User: The target is 7,8-dihydroneopterin aldolase from Chitinophagaceae, and the binder is a nanobody. Residues are numbered sequentially along each chain.
Target sequence: MLSIHLNNLLFHSFHGLYEEETVLGNDFKVDVTVWHQPARIPVKSLHETINYVTVYELIKKRMETPTLLLETLATTIAQEILATFQQAEKVKISIDKLQPPIPDFHGSVGVEFELKRN
Starting nanobody: QVQLQESGGGVVGPGGSLRLACAFSGRIDRSWDLAWFRQTPGEERDFVAAINEKFNVFSYGDFVEGRFTITRDNAKNTVNLQMNFLKPEDTADYYCAASPKPGELLDYDYWGQGTQVTVSS

Here is the predicted structure of the unmutated complex.
Amino acid sequence: MLSIHLNNLLFHSFHGLYEEETVLGNDFKVDVTVWHQPARIPVKSLHETINYVTVYELIKKRMETPTLLLETLATTIAQEILATFQQAEKVKISIDKLQPPIPDFHGSVGVEFELKRN
Amino acid sequence: QVQLQESGGGVVGPGGSLRLACAFSGRIDRSWDLAWFRQTPGEERDFVAAINEKFNVFSYGDFVEGRFTITRDNAKNTVNLQMNFLKPEDTADYYCAASPKPGELLDYDYWGQGTQVTVSS
Repeated sequence: MLSIHLNNLLFHSFHGLYEEETVLGNDFKVDVTVWHQPARIPVKSLHETINYVTVYELIKKRMETPTLLLETLATTIAQEILATFQQAEKVKISIDKLQPPIPDFHGSVGVEFELKRN
Repeated sequence: QVQLQESGGGVVGPGGSLRLACAFSGRIDRSWDLAWFRQTPGEERDFVAAINEKFNVFSYGDFVEGRFTITRDNAKNTVNLQMNFLKPEDTADYYCAASPKPGELLDYDYWGQGTQVTVSS
């Protein structure tokens, strides 16, 4: 099995429950790991592998759609990756809001979700 | 012209460590996929690890089990493989590879000549 790690994907997006978040947006950090078993090595066609640029574009597109809960965003992205890449066995995703609108808070808040193919 | 040259191979006991380096030259920039593969005689090449600096991507074969780390050193123009807790099963020729097309971590255009790693008691 092979793991592919996409690290420190940075987005400015409009996810959140509060009106300020939907107007001003926030900075988010996304980390994704995808596990798959290549059918053969060496690989002879693109449909036998997972292209990480395609994974990135999938994440980017989803981050452009404002979502109320980070949990929904994380689970939806993980489900879309498994649905798009049939050879993917497992996905782990971490989404952190880097400047949460919490008074006097100096840190980030986020979610982590792991999904395995049934 | 793209050139890749591996070094750092050798003989080590089980549980030992080695650091492989692959010096690269030519038009390799941050957008290229760089990788390590290994091969035992009579077998197909196994994917070990890959890195892409532009996209902040790295990838490992599952037999690595957290024991190896791939890094890129732009000051030295090397891609390195730190290999810890070596097992006899890690005995192989190790090859450096490069591709100008990011995204396909198992498909490479340029290959080095290899360096031998032997793990024996």
Everything said here about structure and binding comes from computational prediction, not from measurement. Round 1 makes three mutations in the starting template: F55H in CDR2, with E104L + L105F in CDR3. What is the effect?

Reply: The predicted effect is strongly negative, so the starting design remains the template. There, Phe55 packs against the target's Tyr52, Glu104 hydrogen-bonds to Thr49 and Asn51, and Leu105 rests on Ile4 and Tyr52. With the mutations, the model can't place the nanobody confidently, so no new contacts can be read. Histidine's more polar ring may suit the Tyr52 surface less well than phenylalanine, but the three changes can't be separated.

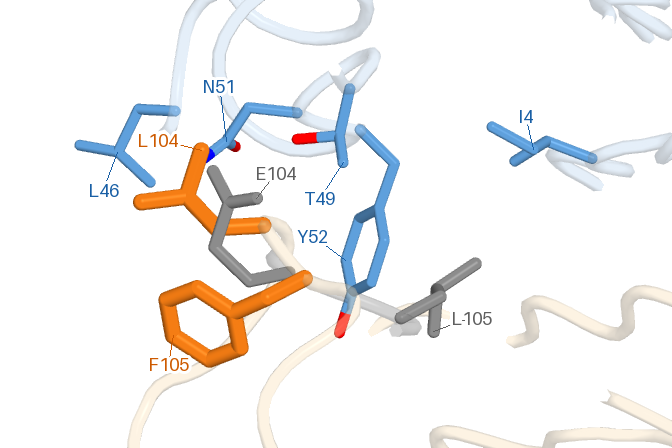
E104L + L105F laid onto the earlier design's pose, with old side chains gray, new ones orange and the target's Ile4, Leu46, Thr49, Asn51 and Tyr52 blue. Throughout, dashed lines are the polar contacts of just the one model drawn; the text goes by what most predictions agree on, which may be fewer bonds.

User: Round 2 tries N56H + F58R in CDR2 and E104D in CDR3. How does that compare?

Reply: Predicted binding is stronger, and this triple mutant becomes the template. Residue 56 keeps its backbone pairing with the target's Asn7, and the new His56 side chain also hydrogen-bonds to the backbone of Asn7 and Asn8. Residue 58 keeps its backbone bond to His5 but loses phenylalanine's packing. Asp104 only grazes Thr49 and Asn51, where Glu104 had hydrogen bonds. The added polar contacts from His56 may help, though the combination doesn't show which mutation matters.

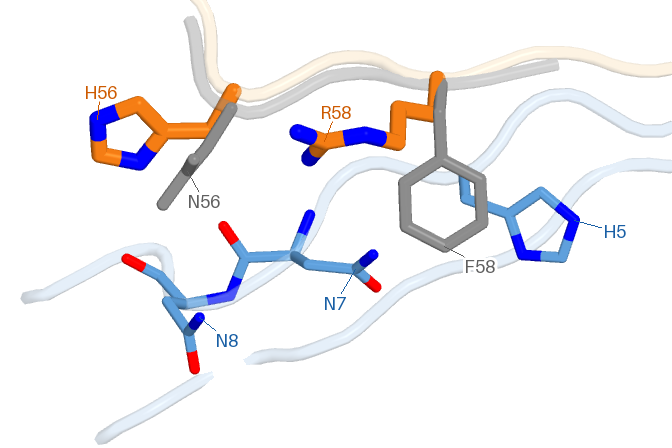
N56H + F58R beside the target's His5, Asn7 and Asn8.

User: Round 3 puts F55L in CDR2 and G103S + D104E in CDR3. What happens?

Reply: The calculation strongly disfavors this set, and the template is unchanged. In it, Phe55 packs on the target's Tyr52, Val53 and Tyr56, while Gly103 makes backbone hydrogen bonds to Tyr52. The model finds no reliable placement for the mutant. One possible reason is that serine adds a side chain where glycine has none, but F55L and D104E are also present.

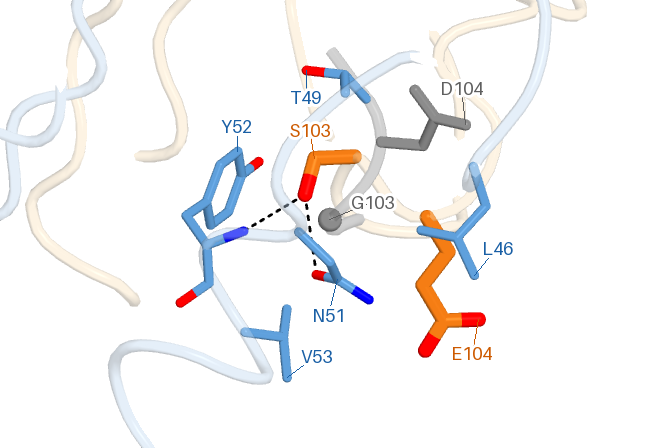
G103S + D104E near the target's Leu46, Thr49, Asn51, Tyr52 and Val53.

User: Round 4 combines D33N in CDR1, V57Y in CDR2 and G103P in CDR3. Is it favored?

Reply: No, predicted binding is much weaker and the template stays. Asp33 normally hydrogen-bonds to the target's Tyr52 and packs on it, Val57 sits against Leu6 and Tyr52, and Gly103 holds Tyr52 through its backbone. None of this can be traced in the mutant, whose pose is uncertain. Tyrosine is far larger than valine and may not fit at 57, but this round can't single it out.

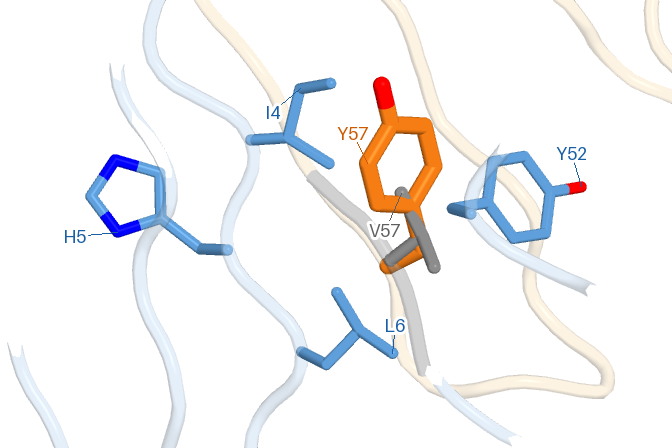
V57Y laid onto the earlier design's pose, near the target's Ile4, His5, Leu6 and Tyr52.

User: In round 5 the mutations are V57L + R58Q in CDR2 and G103Y in CDR3. What does the prediction say?

Reply: It is a large loss, so the template carries on. Val57 touches Leu6 and Tyr52 of the target, Arg58 contributes only a backbone hydrogen bond to His5, and Gly103 bonds to Tyr52 through its backbone. The mutant has no dependable pose. Tyrosine's bulk at 103 is a plausible problem, though not an isolated one.

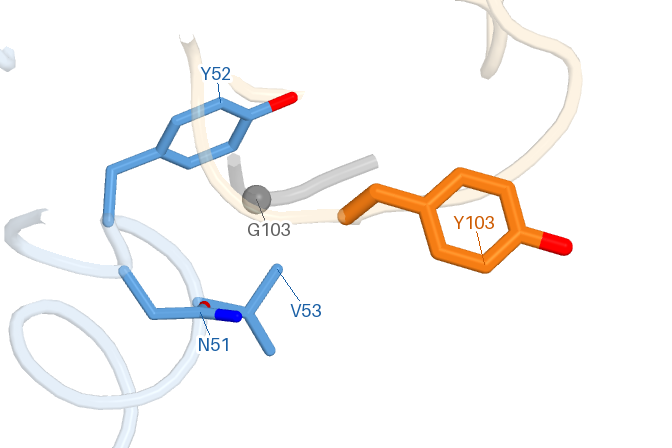
G103Y laid onto the earlier design's pose, near the target's Asn51, Tyr52 and Val53.

User: Round 6 takes N52R + V57T in CDR2 and L106R in CDR3. Better or worse?

Reply: Much worse by prediction, and the template holds. Asn52 hydrogen-bonds to the target's Tyr52 and packs on it, Val57 packs on Leu6 and Tyr52, and Leu106 lies against Pro38. The mutant's placement is too uncertain to show replacements for these contacts. Arginine at 106 may be costly because it puts a charge where a greasy side chain met proline, but all three mutations arrive together.

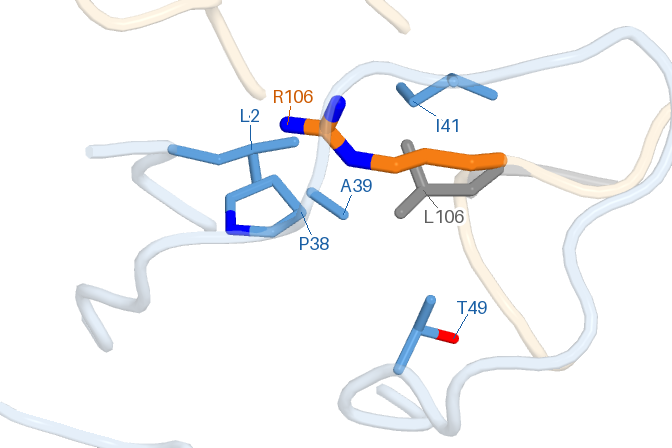
L106R laid onto the earlier design's pose, near the target's Leu2, Pro38, Ala39, Ile41 and Thr49.

User: Round 7 is a single mutation, G103A in CDR3. Does one methyl group matter?

Reply: Yes, the predicted effect is strongly negative, and the template keeps Gly103. Here the loss belongs to this position alone. Glycine's backbone hydrogen bonds to the target's Tyr52 are no longer confidently modelled once alanine is present. The likely inference is that there is little room for any side chain here.

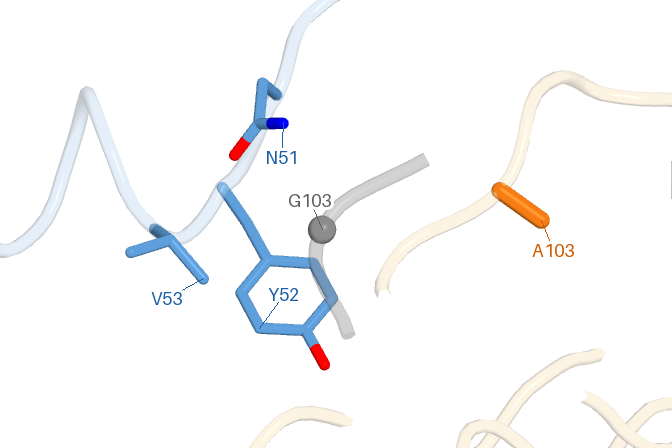
G103A laid onto the earlier design's pose, near the target's Asn51, Tyr52 and Val53.

User: Round 8 is also single: R58S in CDR2. What does the shorter side chain do?

Reply: It is favored by the calculation, and Ser58 enters the template. The backbone hydrogen bond to the target's His5 survives, and serine's side chain adds one to Asn7, which arginine's did not make. His56 also gains a backbone hydrogen bond to Asn7. A small polar group probably suits this polar neighbor better than a long charged one.

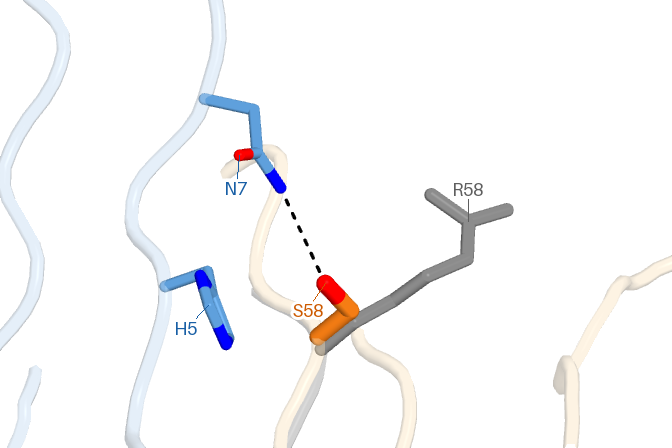
R58S beside the target's His5 and Asn7.

User: Round 9 brings H56D + S58V in CDR2 and G103S in CDR3. Where does that land?

Reply: Far below the template in predicted binding, so nothing is carried forward. His56 bonds to Asn7 and Asn8 of the target, Ser58 to His5 and Asn7, and Gly103 to Tyr52. The mutant yields no trustworthy pose. Valine can't replace the hydrogen bond of serine's side chain, which may contribute, but the three effects are mixed.

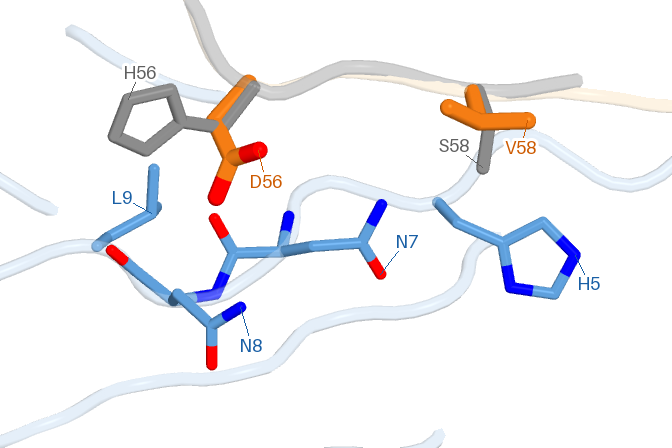
H56D + S58V laid onto the earlier design's pose, near the target's His5, Asn7, Asn8 and Leu9.

User: Round 10 changes N52S + S59H in CDR2 and P102L in CDR3. What is the verdict?

Reply: Strongly disfavored, leaving the template as it is. Asn52 bonds to and packs on the target's Tyr52, Ser59 hydrogen-bonds to the backbone of Ser3 and packs on Ile4, and Pro102 touches Val53. These contacts can't be followed into the poorly defined mutant complex. Histidine may be too bulky for serine's place at 59, although the other two mutations could equally be responsible.

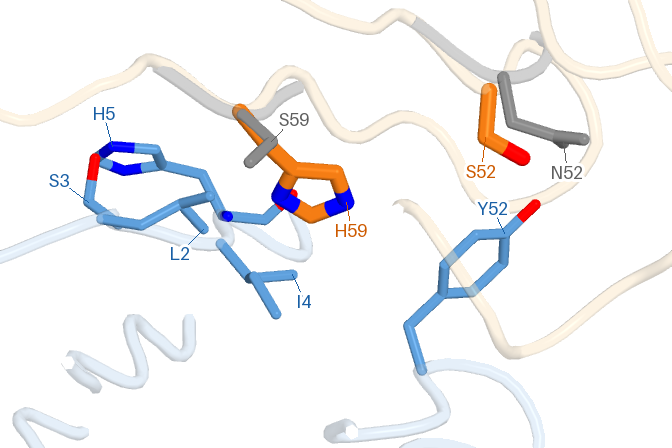
N52S + S59H laid onto the earlier design's pose, near the target's Leu2, Ser3, Ile4, His5 and Tyr52.

User: Round 11 tests H56N in CDR2 with L106F + Y108F in CDR3. How does it fare?

Reply: Predicted binding is much weaker, and the template stands. Asn56 keeps the backbone bonds to the target's Asn7, but its side chain no longer reaches the backbone of Asn8 as histidine's does. Phe106 leaves Pro38 for Leu2, His47 and Thr49, while residue 108 has no steady target contact before or after. The shorter reach at 56 may cost something, but these contacts don't explain so large a drop.

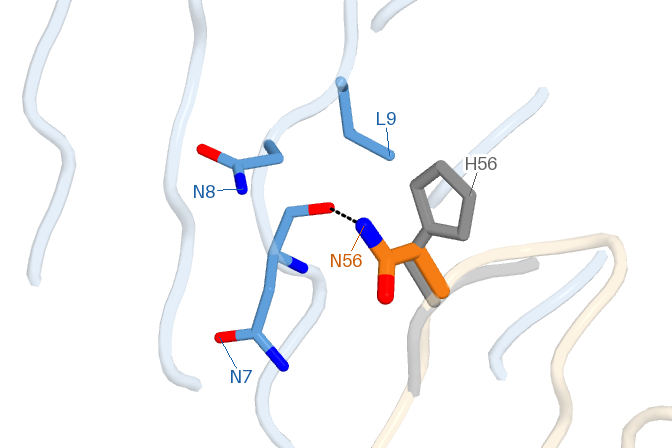
H56N beside the target's Asn7, Asn8 and Leu9.

User: Round 12 is G103I alone, in CDR3. What is predicted?

Reply: A large negative effect, so glycine stays in the template. Its backbone hydrogen bonds to the target's Tyr52 disappear from confident view, as they do with alanine. Isoleucine is bulkier still, which fits the idea of a tightly confined position.

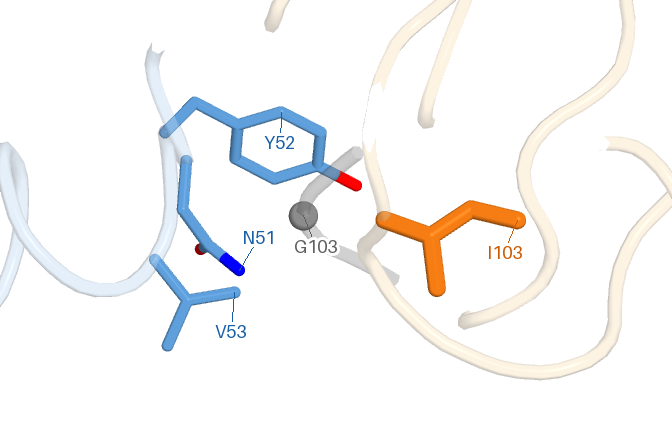
G103I laid onto the earlier design's pose, near the target's Asn51, Tyr52 and Val53.

User: Round 13 joins F55W + S58R in CDR2 to D104Y in CDR3. Any gain?

Reply: None; the set is heavily disfavored and the template is retained. Phe55 packs on the target's Tyr52, Val53 and Tyr56, Ser58 bonds to His5 and Asn7, and Asp104 only skims Thr49 and Asn51. The mutant can't be positioned with confidence. S58R reverses the favorable change of round 8, which probably contributes, but the shares of F55W and D104Y are unknown.

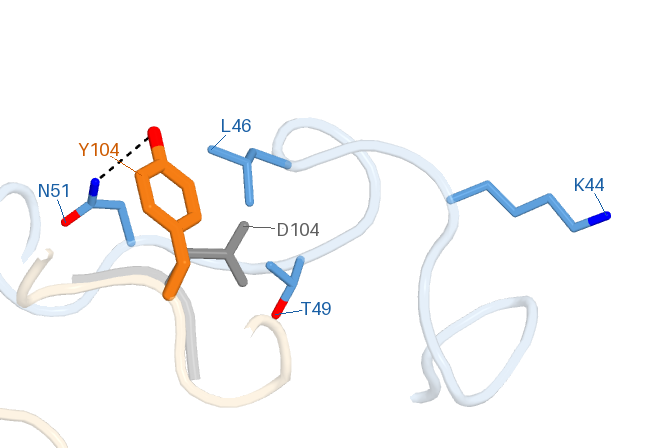
D104Y near the target's Lys44, Leu46, Thr49 and Asn51.

User: Round 14 mutates CDR2 with H56R + S59A and CDR3 with L106F. What is the result?

Reply: The predicted effect is positive, and all three mutations join the template. Arg56 keeps the backbone bonds to the target's Asn7, and its side chain hydrogen-bonds to the backbone of Asn8. Ala59 gives up serine's bond to Ser3 but still packs on Ile4. Phe106 moves from Pro38 to Leu2 and Thr49, and the binder's Tyr60 now packs on His5. Phenylalanine's larger hydrophobic surface may help, but no single mutation earns the credit.

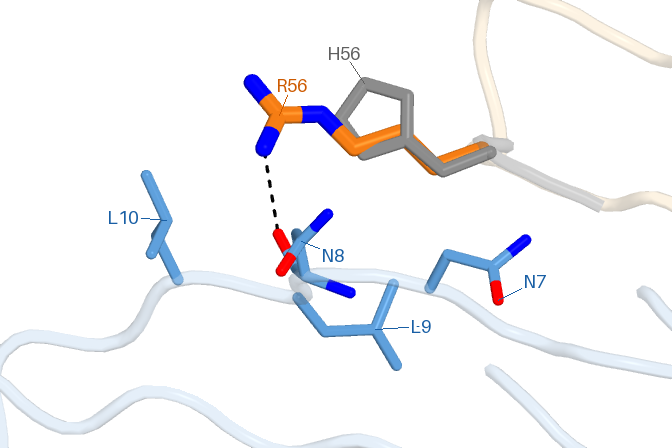
H56R beside the target's Asn7, Asn8, Leu9 and Leu10.

User: Round 15 returns to V57Y in CDR2, this time alone. What does it show?

Reply: Predicted binding is far weaker, so Val57 remains in the template. Valine packs on the target's Tyr52; with tyrosine, the model loses a confident pose. Because nothing else changes, the penalty belongs to this substitution, and tyrosine's size is the likely reason.

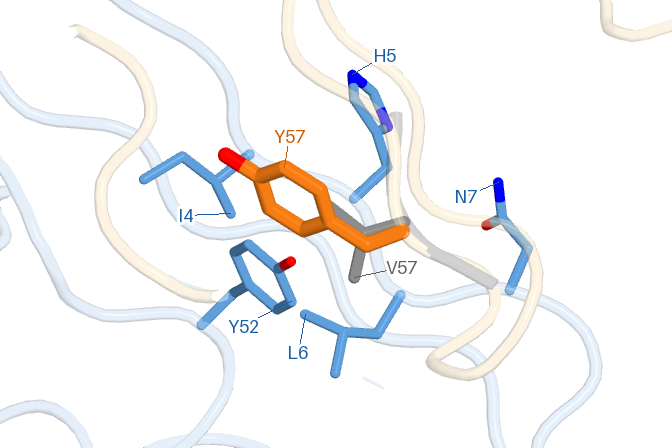
V57Y near the target's Ile4, His5, Leu6, Asn7 and Tyr52.

User: Round 16 is D33Q alone, in CDR1. Does losing the charge matter?

Reply: Hardly: the predicted effect is neutral, and the template keeps Asp33. Gln33 still hydrogen-bonds to the target's Tyr52 and packs on it, although the binder's Asn52 loses its own bond to Tyr52. A polar side chain seems to be enough here without a negative charge.

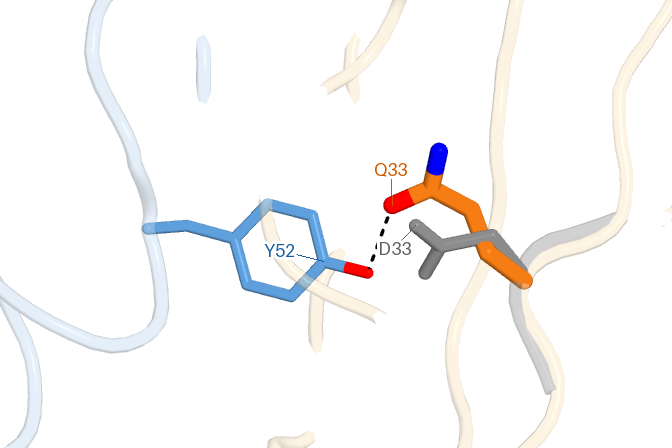
D33Q beside the target's Tyr52.

User: Round 17 applies S58R + A59S in CDR2 and D104E in CDR3. How does it compare?

Reply: It is much weaker by prediction, and the template doesn't change. Arg58 keeps the backbone bond to the target's His5 but loses serine's bond to Asn7. Ser59 does regain a bond to the backbone of Ser3. Elsewhere, Arg56 loses a backbone bond to Asn7, Gly103 loses its backbone-to-backbone bond with Tyr52, and residue 104 drops its faint contacts. Trading Ser58 for a long charged side chain is a likely contributor, not a proven sole cause.

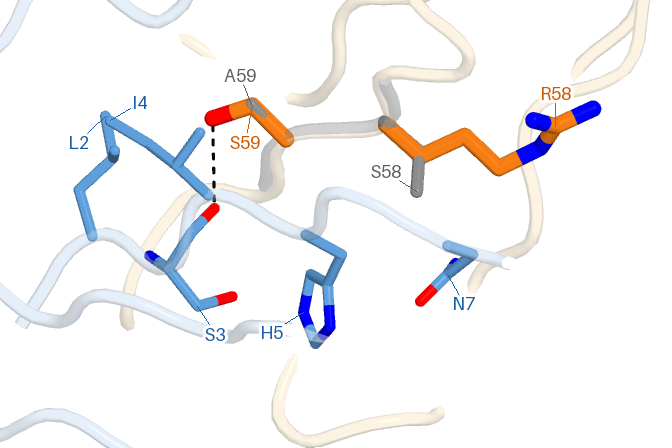
S58R + A59S near the target's Leu2, Ser3, Ile4, His5 and Asn7.

User: Round 18 combines F55V + S58H in CDR2 with L105P in CDR3. What is the outcome?

Reply: The calculation strongly disfavors it, and the template survives intact. Phe55 packs on the target's Tyr52, Val53 and Tyr56, Ser58 bonds to His5 and Asn7, and Leu105 packs on Ile4 and Tyr52. The mutant has no convincing pose. Valine offers less surface than phenylalanine and no aromatic ring, which may weaken that packing, but the mutations aren't separated.

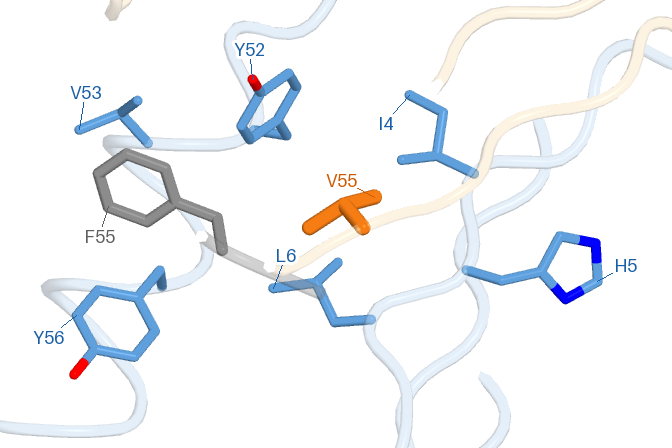
F55V laid onto the earlier design's pose, near the target's Ile4, His5, Leu6, Tyr52, Val53 and Tyr56.

User: Which design comes out best overall?

Reply: The round 14 template does, with predicted binding far stronger than the starting design's. It carries N56R + F58S + S59A + E104D + L106F.
Final nanobody: QVQLQESGGGVVGPGGSLRLACAFSGRIDRSWDLAWFRQTPGEERDFVAAINEKFRVSAYGDFVEGRFTITRDNAKNTVNLQMNFLKPEDTADYYCAASPKPGDLFDYDYWGQGTQVTVSS

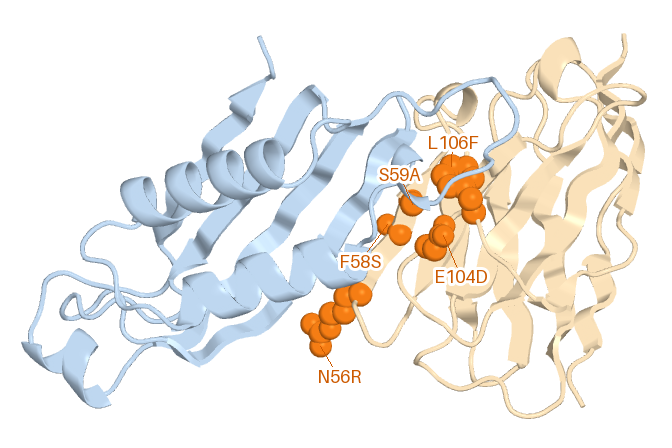
The whole final complex, with the target pale blue, the binder pale orange and the side chains that differ from the start as orange spheres.

User: So what does this target want from a binder?

Reply: The predictions favor two linked sets of contacts. Along the target's first strand, binder residues 56 to 62 form a run of backbone hydrogen bonds. Position 58 wants a small polar side chain: serine beats arginine in a direct test. Position 56 seems to suit a side chain that reaches the backbone of Asn8, as histidine and arginine do. Position 59 accepts serine or alanine, both small.

The second set surrounds the target's Tyr52. Gly103 should stay glycine, since alanine and isoleucine each fail alone. Val57 should not become tyrosine; leucine and threonine appear only in losing combinations. Position 33 works with aspartate or glutamine. Phe55 is best kept, because every replacement sits in a losing set, though none is tested alone.

Near Leu2, position 106 probably wants a hydrophobic side chain, but phenylalanine appears in both a winning and a losing set, and arginine only in a losing one. Position 104 remains unresolved. Above all, the predictions advise against adding bulk at 57 or any side chain at 103.